A strand with exposed backbone groups, set beside a mixture of greasy and charged side chains, asks a binder to supply hydrogen bonds and cover nonpolar surface without stranding a charge. That was the problem facing a 90-residue minibinder on a DUF1851 domain-containing protein from Vibrio. All structures here were predicted, and every effect was judged from those predictions, with nothing measured.

Target: MLLLTPDAGDICKGLATWNWLDFSEKTFLVANLFGDMFFESNEGIYFFDMLEGTLTVIATDKIELQSILNTKQGQEQLLMVSLVIGARDKELMLSENECYDFIIPPCLGGELSVGNLQVLPFRSKLEATGAIYSQINDLPIGTEITSVELART

Starting binder: MIKEAELKKITRVDKDGKEYTATISLRYEDGKLSLVLSFTNGPVPDEVLKKFLEAASPIKREFFKINEELGEEDFEKVLEELKKFVKENQ

The predicted pose of the binder on its target:
């Protein structure tokens, strides 16, 4: 299975950290194994991408979304299938309410590789990643970082 | 109320052998707990940052494990558990 259905409470609490993105008027559909999320709206299907820290329209409706996810390119781009296969080959398995996460976040230069994967509870990943993006979003070019918030509750 | 306590000090070197030091601290502010990685002598090169993030990862995982088990944001209780974890994994 390449999809998760996290609890609505965990989604709500985790997304509170991502307060610069507009999740209003959007209905949660499903998540990938990394906790990235698909939402239905009047504007189409939004994809919340934690690698890029973005919320963008990727399909006009659920029918088009299904068509995209039936392709190898869609599965790789939106579900990161190669990383999932690699994680399973190394017996890095998900338990209930868990998702994959990057030990060194990609936004901080971490590689998109199996060696950089770990497992976290879904809500924990959402909150920690949001904390990192909230810290870096407004930094001027050339700003030197003297601290990093690793996690928040 | 603001509370903060150091959990661990770590040292890593860049490719030229220059040393950099960072601290991992537990912070409580505005009813929330956080883990903060602070660089003692200012910013560090990207290669050293990656080493610090790797070194901090076990404490990050333990922080979330403790939070899941306790269910409350109690600075003194979480600090005690994290200090125990750090001591046992030296």
């Amino acid at each position: 299975m390449l999809l998760l259905t996290p609890d609505a409470g965990d989604i709500c609490k985790g997304l509170a950290t991502w307060n610069w993105l507009d999740f209003s008027e959007k209905t949660f559909l499903v998540a990938n194994l990394f906790g990235d999320m698909f939402f239905e709206s009047n504007e189409g299907i939004y994809f919340f991408d934690m690698l890029e820290g973005t919320l963008t329209v990727i399909a006009t409706d659920k029918i088009e979304l299904q068509s995209i996810l039936n392709t190898k390119q869609g599965q790789e781009q939106l579900l990161m299938v190669s990383l999932v296969i690699g994680a399973r080959d190394k017996e890095l398995m998900l338990s209930e309410n868990e998702c994959y996460d990057f030990i060194i976040p990609p936004c901080l230069g971490g590689e998109l590789s199996v060696g950089n994967l770990q497992v976290l509870p879904f809500r924990s990943k959402l909150e920690a990643t949001g904390a990192i993006y909230s810290q870096i979003n407004d930094l001027p070019i050339g700003t030197e970082i003297t601290s990093v918030e690793l996690a928040r509750t | 109320m603001i509370k903060e306590a150091e959990l661990k000090k770590i040292t890593r070197v860049d490719k030229d052998g220059k040393e950099y030091t960072a601290t991992i601290s537990l912070r409580y502010e505005d009813g929330k707990l956080s883990l903060v990685l602070s660089f003692t002598n200012g910013p560090v090169p990207d290669e050293v940052l990656k080493k610090f993030l790797e070194a901090a990862s076990p404490i990050k995982r333990e922080f979330f494990k403790i939070n899941e088990e306790l269910g409350e944001e109690d600075f003194e209780k979480v600090l005690e558990e994290l200090k125990k974890f750090v001591k046992e994994n030296q």

Initially, the binder's third strand paired with the target's Thr146 to Thr153 stretch, while its helix lay across target Ile104, Leu108, Leu120 and Ala128. Each step made replacements in the template, the best design up to that point, and was compared with it.

The first step, L49R/E54D/R61P/F64L, underperformed badly in silico. No reliable complex emerged. In the template, binder Arg61 had hydrogen-bonded to target Gln118, and binder Phe64 had covered target Leu120, Ser124, Ala128 and Ala151. Proline lacks the backbone NH that a helix needs, making it a likely culprit, though any of the replacements could have contributed.

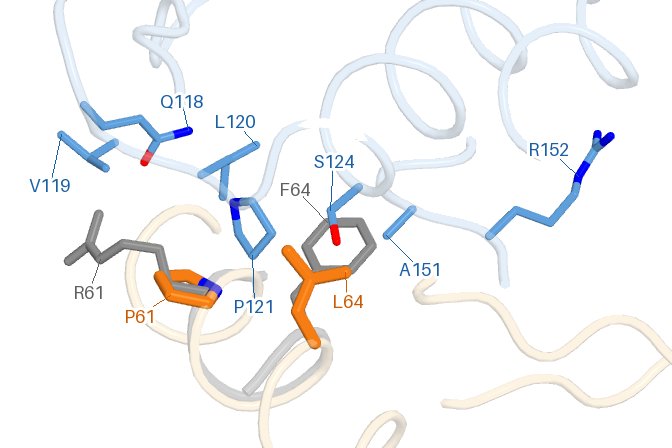
F64L and R61P laid onto the template's pose near target Gln118, Leu120 and Ala151, with old side chains gray, new ones orange and target residues blue. Dashes in these pictures mark polar contacts in a single prediction; only those that persist from model to model count as bonds in the text.

L35F/F64M also underperformed. Binder Phe35 kept the leucine's backbone bonds to target Leu150 and Ala151, but Met64 no longer reached target Ala128. A flexible chain may have covered this patch less well than a flat ring.

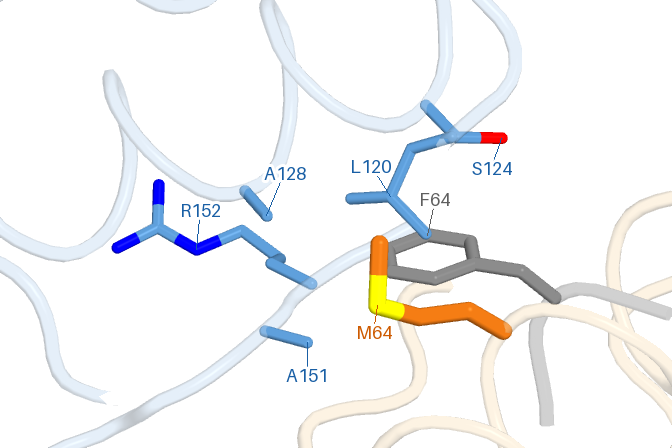
F64M beside target Leu120, Ser124, Ala128 and Ala151.

With K32G/K60L/R61K/N67D, the design outperformed the template by a wide margin and took its place. The pose shifted. Binder Lys60 had only grazed the target, whereas Leu60 settled against target Ala128, Ala131, Ile132 and Leu150, a nonpolar group well suited to leucine. Binder Lys61 traded the Gln118 bond for a salt bridge with target Asp101 and hydrogen bonds to the backbone of target Phe102 and Ile103. Binder Asp67 paired with target Arg123, while position 32 remained peripheral. Better burial and charge pairing plausibly both helped, but their shares could not be separated.

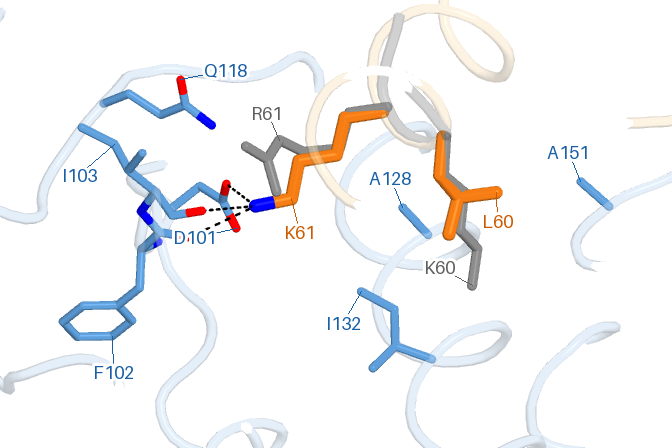
R61K and K60L, with the old binder laid onto the new pose, near target Asp101, Phe102, Ile103 and Ile132.

D30Q/L37N outperformed that design in turn and became the template. Binder Gln30 lost a faint contact with target Arg152, and Asn37 preserved the leucine's backbone pairing with target Val148 and its contact with Leu150. Elsewhere, binder Leu53 reached target Ile132, while binder Asp67 came close to the similarly charged target Glu127. These mixed changes offered no clear explanation for the gain.

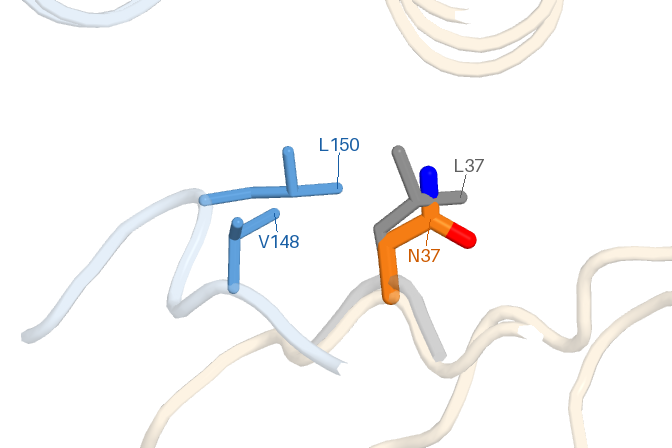
L37N next to target Val148 and Leu150.

A steep drop in silico followed G32S/F63I. Binder Ser32 stayed at the margin, but Ile63 failed to hold target Ala151, Arg152 and Thr153, where the phenylalanine had rested. The backbone bond from binder Leu33 to target Thr153 also vanished, suggesting that the ring had helped secure this end of the paired strands.

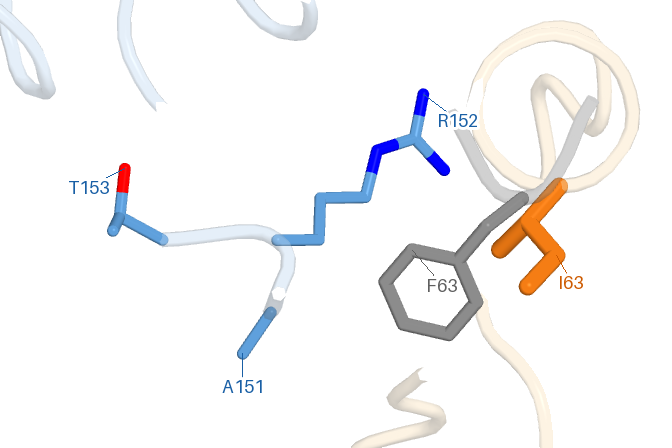
F63I near target Ala151, Arg152 and Thr153.

L33W/F64Q fell far short of the template. Binder Trp33 added contact with target Thr153, but Gln64 gave up target Ala151 while still touching Ser124, Glu127 and Ala128. A polar amide was probably poorer cover for small nonpolar side chains, although the bulky tryptophan may have shared responsibility.

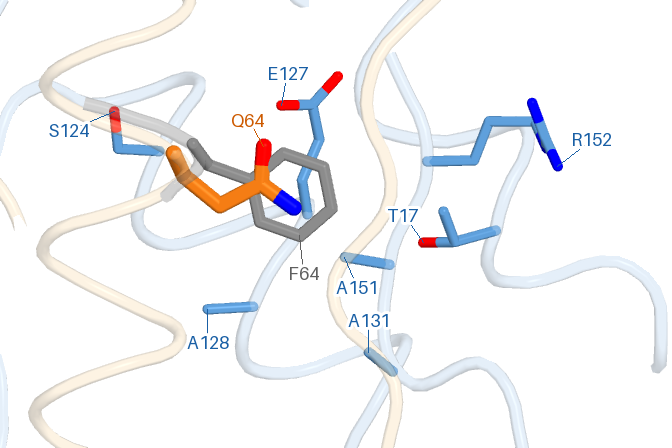
F64Q among target Ser124, Glu127, Ala128 and Ala151.

The step L33I/L35I/K65A/E68K underperformed heavily. Binder Ile33 bonded to the backbone of target Arg152 instead of Thr153, and Ile35 retained only its backbone pairing with target Leu150. Isoleucine branches close to the main chain, which may have disturbed the strand's fit. In the binder's helix, Ala65 lost contact with target Pro121, and Lys68 lost the glutamate's hydrogen bonds to target Ser124.

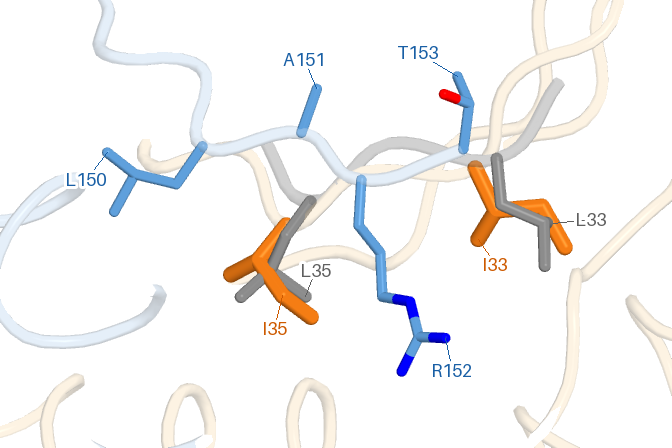
L35I and L33I along target Leu150 to Thr153.

G31Y/K65W fared far worse than the template too, yielding no trustworthy pose. Binder Gly31 had made no lasting target contact, and binder Lys65 had leaned on target Pro121. The large rings might have strained the binder's loop or crowded that proline, but the contacts could not settle it.

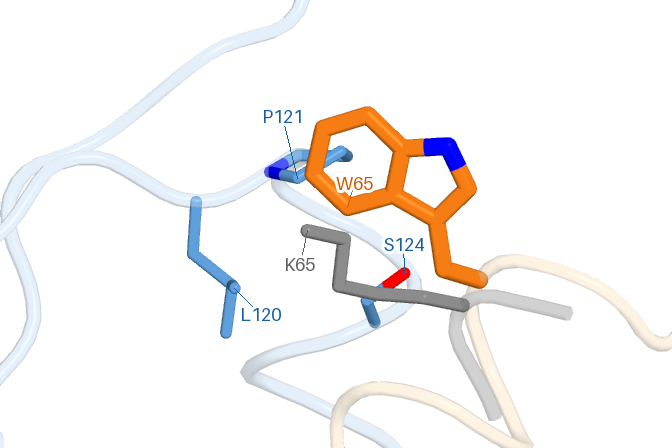
K65W near target Leu120, Pro121 and Ser124.

A56P/S57A/F64H/D67A likewise underperformed by a large margin. Its placement on the target was uncertain. It put a proline inside the binder's helix, shortened the serine that touched target Pro105, made the ring at 64 smaller and more polar, and removed the salt bridge to target Arg123. Any of these could have mattered.

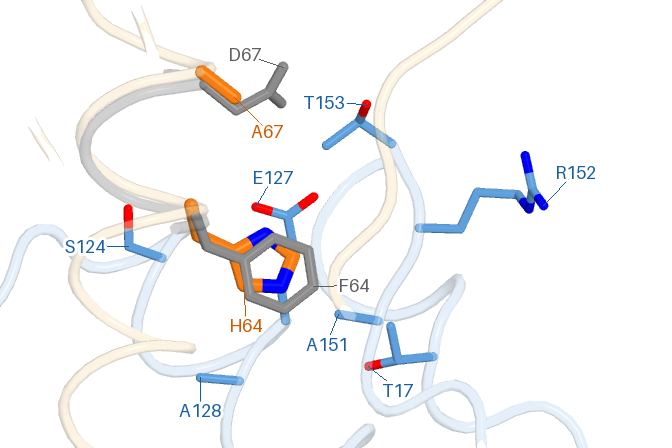
F64H and D67A laid onto the template's pose near target Ser124, Glu127, Ala128 and Thr153.

For D46S/K61L, the computed result was much poorer. Binder Ser46 retained little of the aspartate's contact with target Leu139. Binder Leu61 still touched target Leu120 and Ala128, but could neither pair with Asp101 nor donate side-chain hydrogen bonds to the backbone of Phe102 and Ile103. This pointed to the lysine's charged tip as its valuable part.

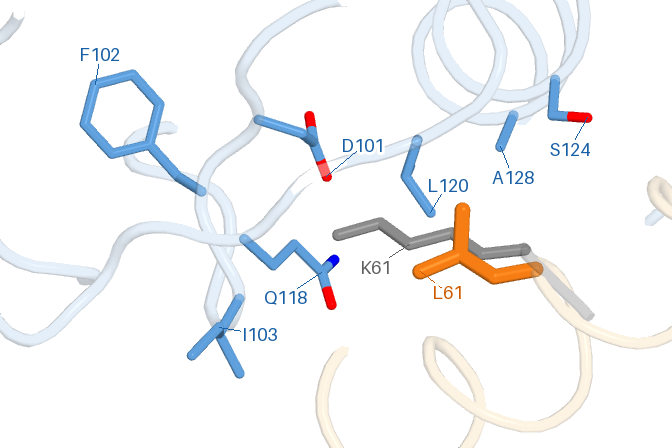
K61L facing target Asp101, Phe102, Ile103 and Leu120.

L33R/S34Q underperformed severely, leaving no dependable model of the complex. Binder Leu33 had paired with the backbone of target Thr153, and binder Ser34 had sat against target Glu149 and Arg152. Longer polar side chains may have unsettled the strand.

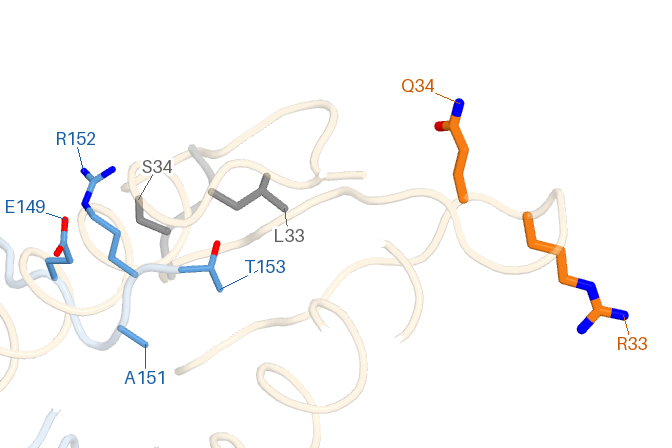
S34Q and L33R laid onto the template's pose beside target Glu149, Arg152 and Thr153.

S34Y/V44Q also landed far below the template, again without a credible pose. Binder Val44 had no persistent target contact, so crowding of target Glu149 and Arg152 by binder Tyr34 was one possible cause, and an effect on the binder's own fold another.

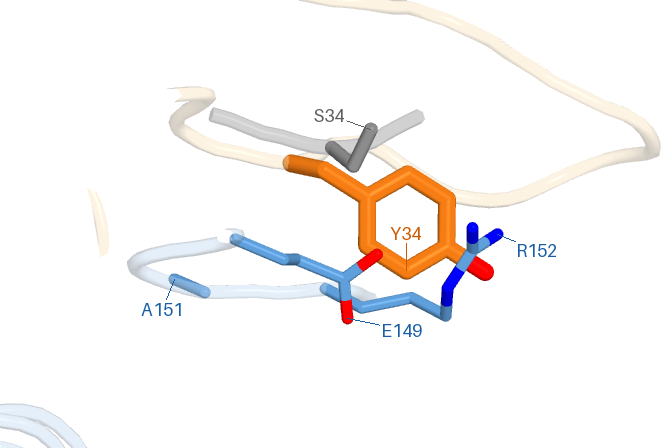
S34Y laid onto the template's pose near target Glu149, Ala151 and Arg152.

The combination L33V/N37L/F64S/E68K underperformed sharply. The binder could not be placed with confidence. Leucine at 37 had been tolerated earlier, so suspicion fell more on the branched valine in the strand, the loss of the ring over target Ala128 and Ala151, and the reversal of the charge beside target Arg123.

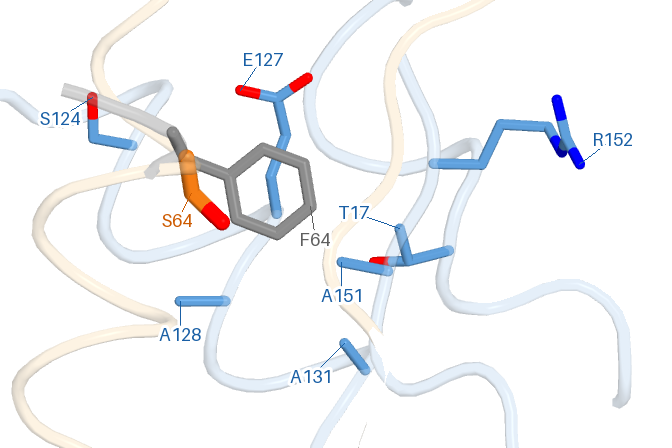
F64S laid onto the template's pose near target Ser124, Ala128 and Ala151.

D67N/L70K outperformed the template and was carried forward. Restoring binder Asn67 sacrificed the salt bridge to target Arg123 but kept contact with Thr153 and removed a negative charge near Glu127. Binder Glu68 now approached that same target glutamate, so any electrostatic relief may have been partial. Position 70 made no regular target contact before or after, and neither replacement could be credited alone. Evidently the salt bridge was dispensable.

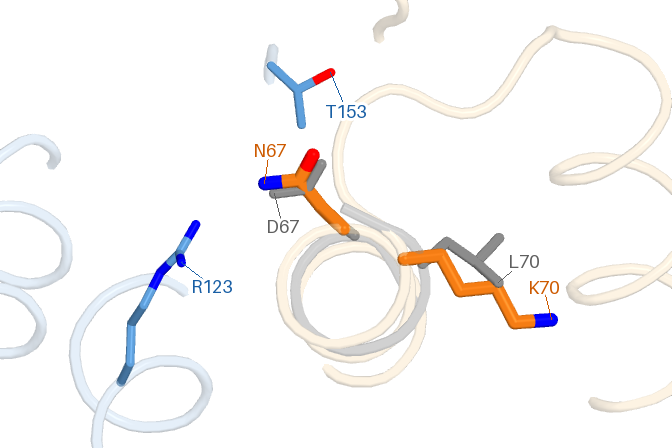
D67N and L70K near target Arg123 and Thr153.

D46E/L60F underperformed the new template by a long way. Binder Glu46 lost slight contacts with target Leu139 and Pro140. Binder Phe60 kept target Ile132 and Leu150 but lost Ala131 and Ala151, and binder Leu53 parted from Ile132. The rigid ring seemed to fit this space less well than leucine.

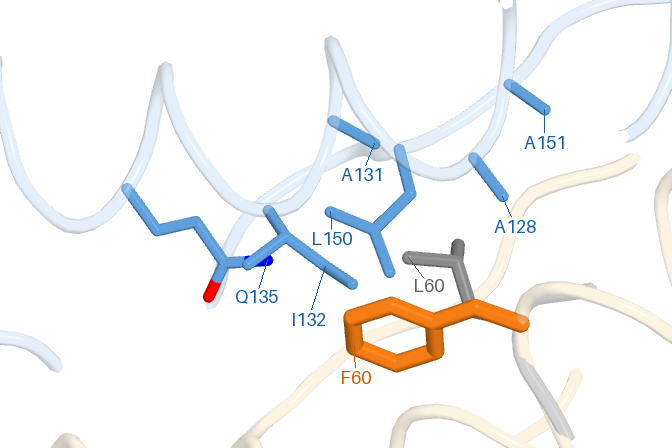
L60F among target Ala131, Ile132, Leu150 and Ala151.

The best design overall came from the D67N/L70K step and differed from the start by D30Q/K32G/L37N/K60L/R61K/L70K. It far outperformed the starting binder in silico, with a confidently predicted interface.

Final binder: MIKEAELKKITRVDKDGKEYTATISLRYEQGGLSLVNSFTNGPVPDEVLKKFLEAASPILKEFFKINEEKGEEDFEKVLEELKKFVKENQ

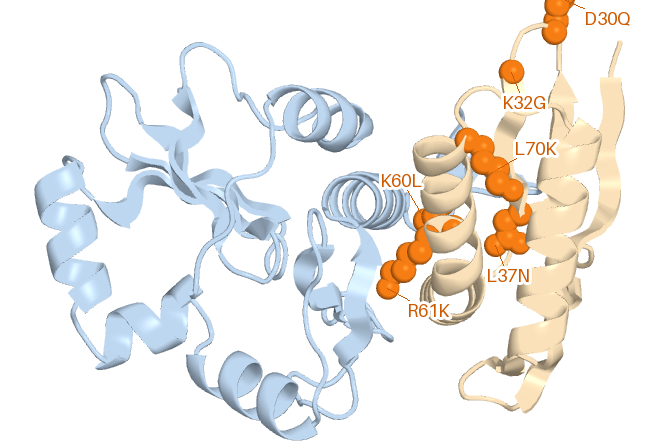
The final complex, with the target pale blue, the binder pale orange and side chains that differ from the start as orange spheres.

Since replacements always came in groups, the preferences at single positions remained inferences. The predictions favored a binder strand paired through positions 33, 35, 37 and 39 with target Thr146 to Thr153, with leucines at 33 and 35, a small serine at 34, and Phe39 lying along target Ile145 to Val148. On the binder's helix, they favored leucine at 60 against target Ala131, Ile132 and Leu150, and lysine at 61 to meet target Asp101 and the nearby backbone. Phenylalanines at 63 and 64 covered target Ala151 and its surroundings, Glu68 bonded to target Ser124, and neutral asparagine sufficed at 67. The models disfavored designs with prolines in the helix, bulky residues at 34, an aromatic ring at 60, an uncharged residue at 61, or the loss of either phenylalanine from 63 and 64.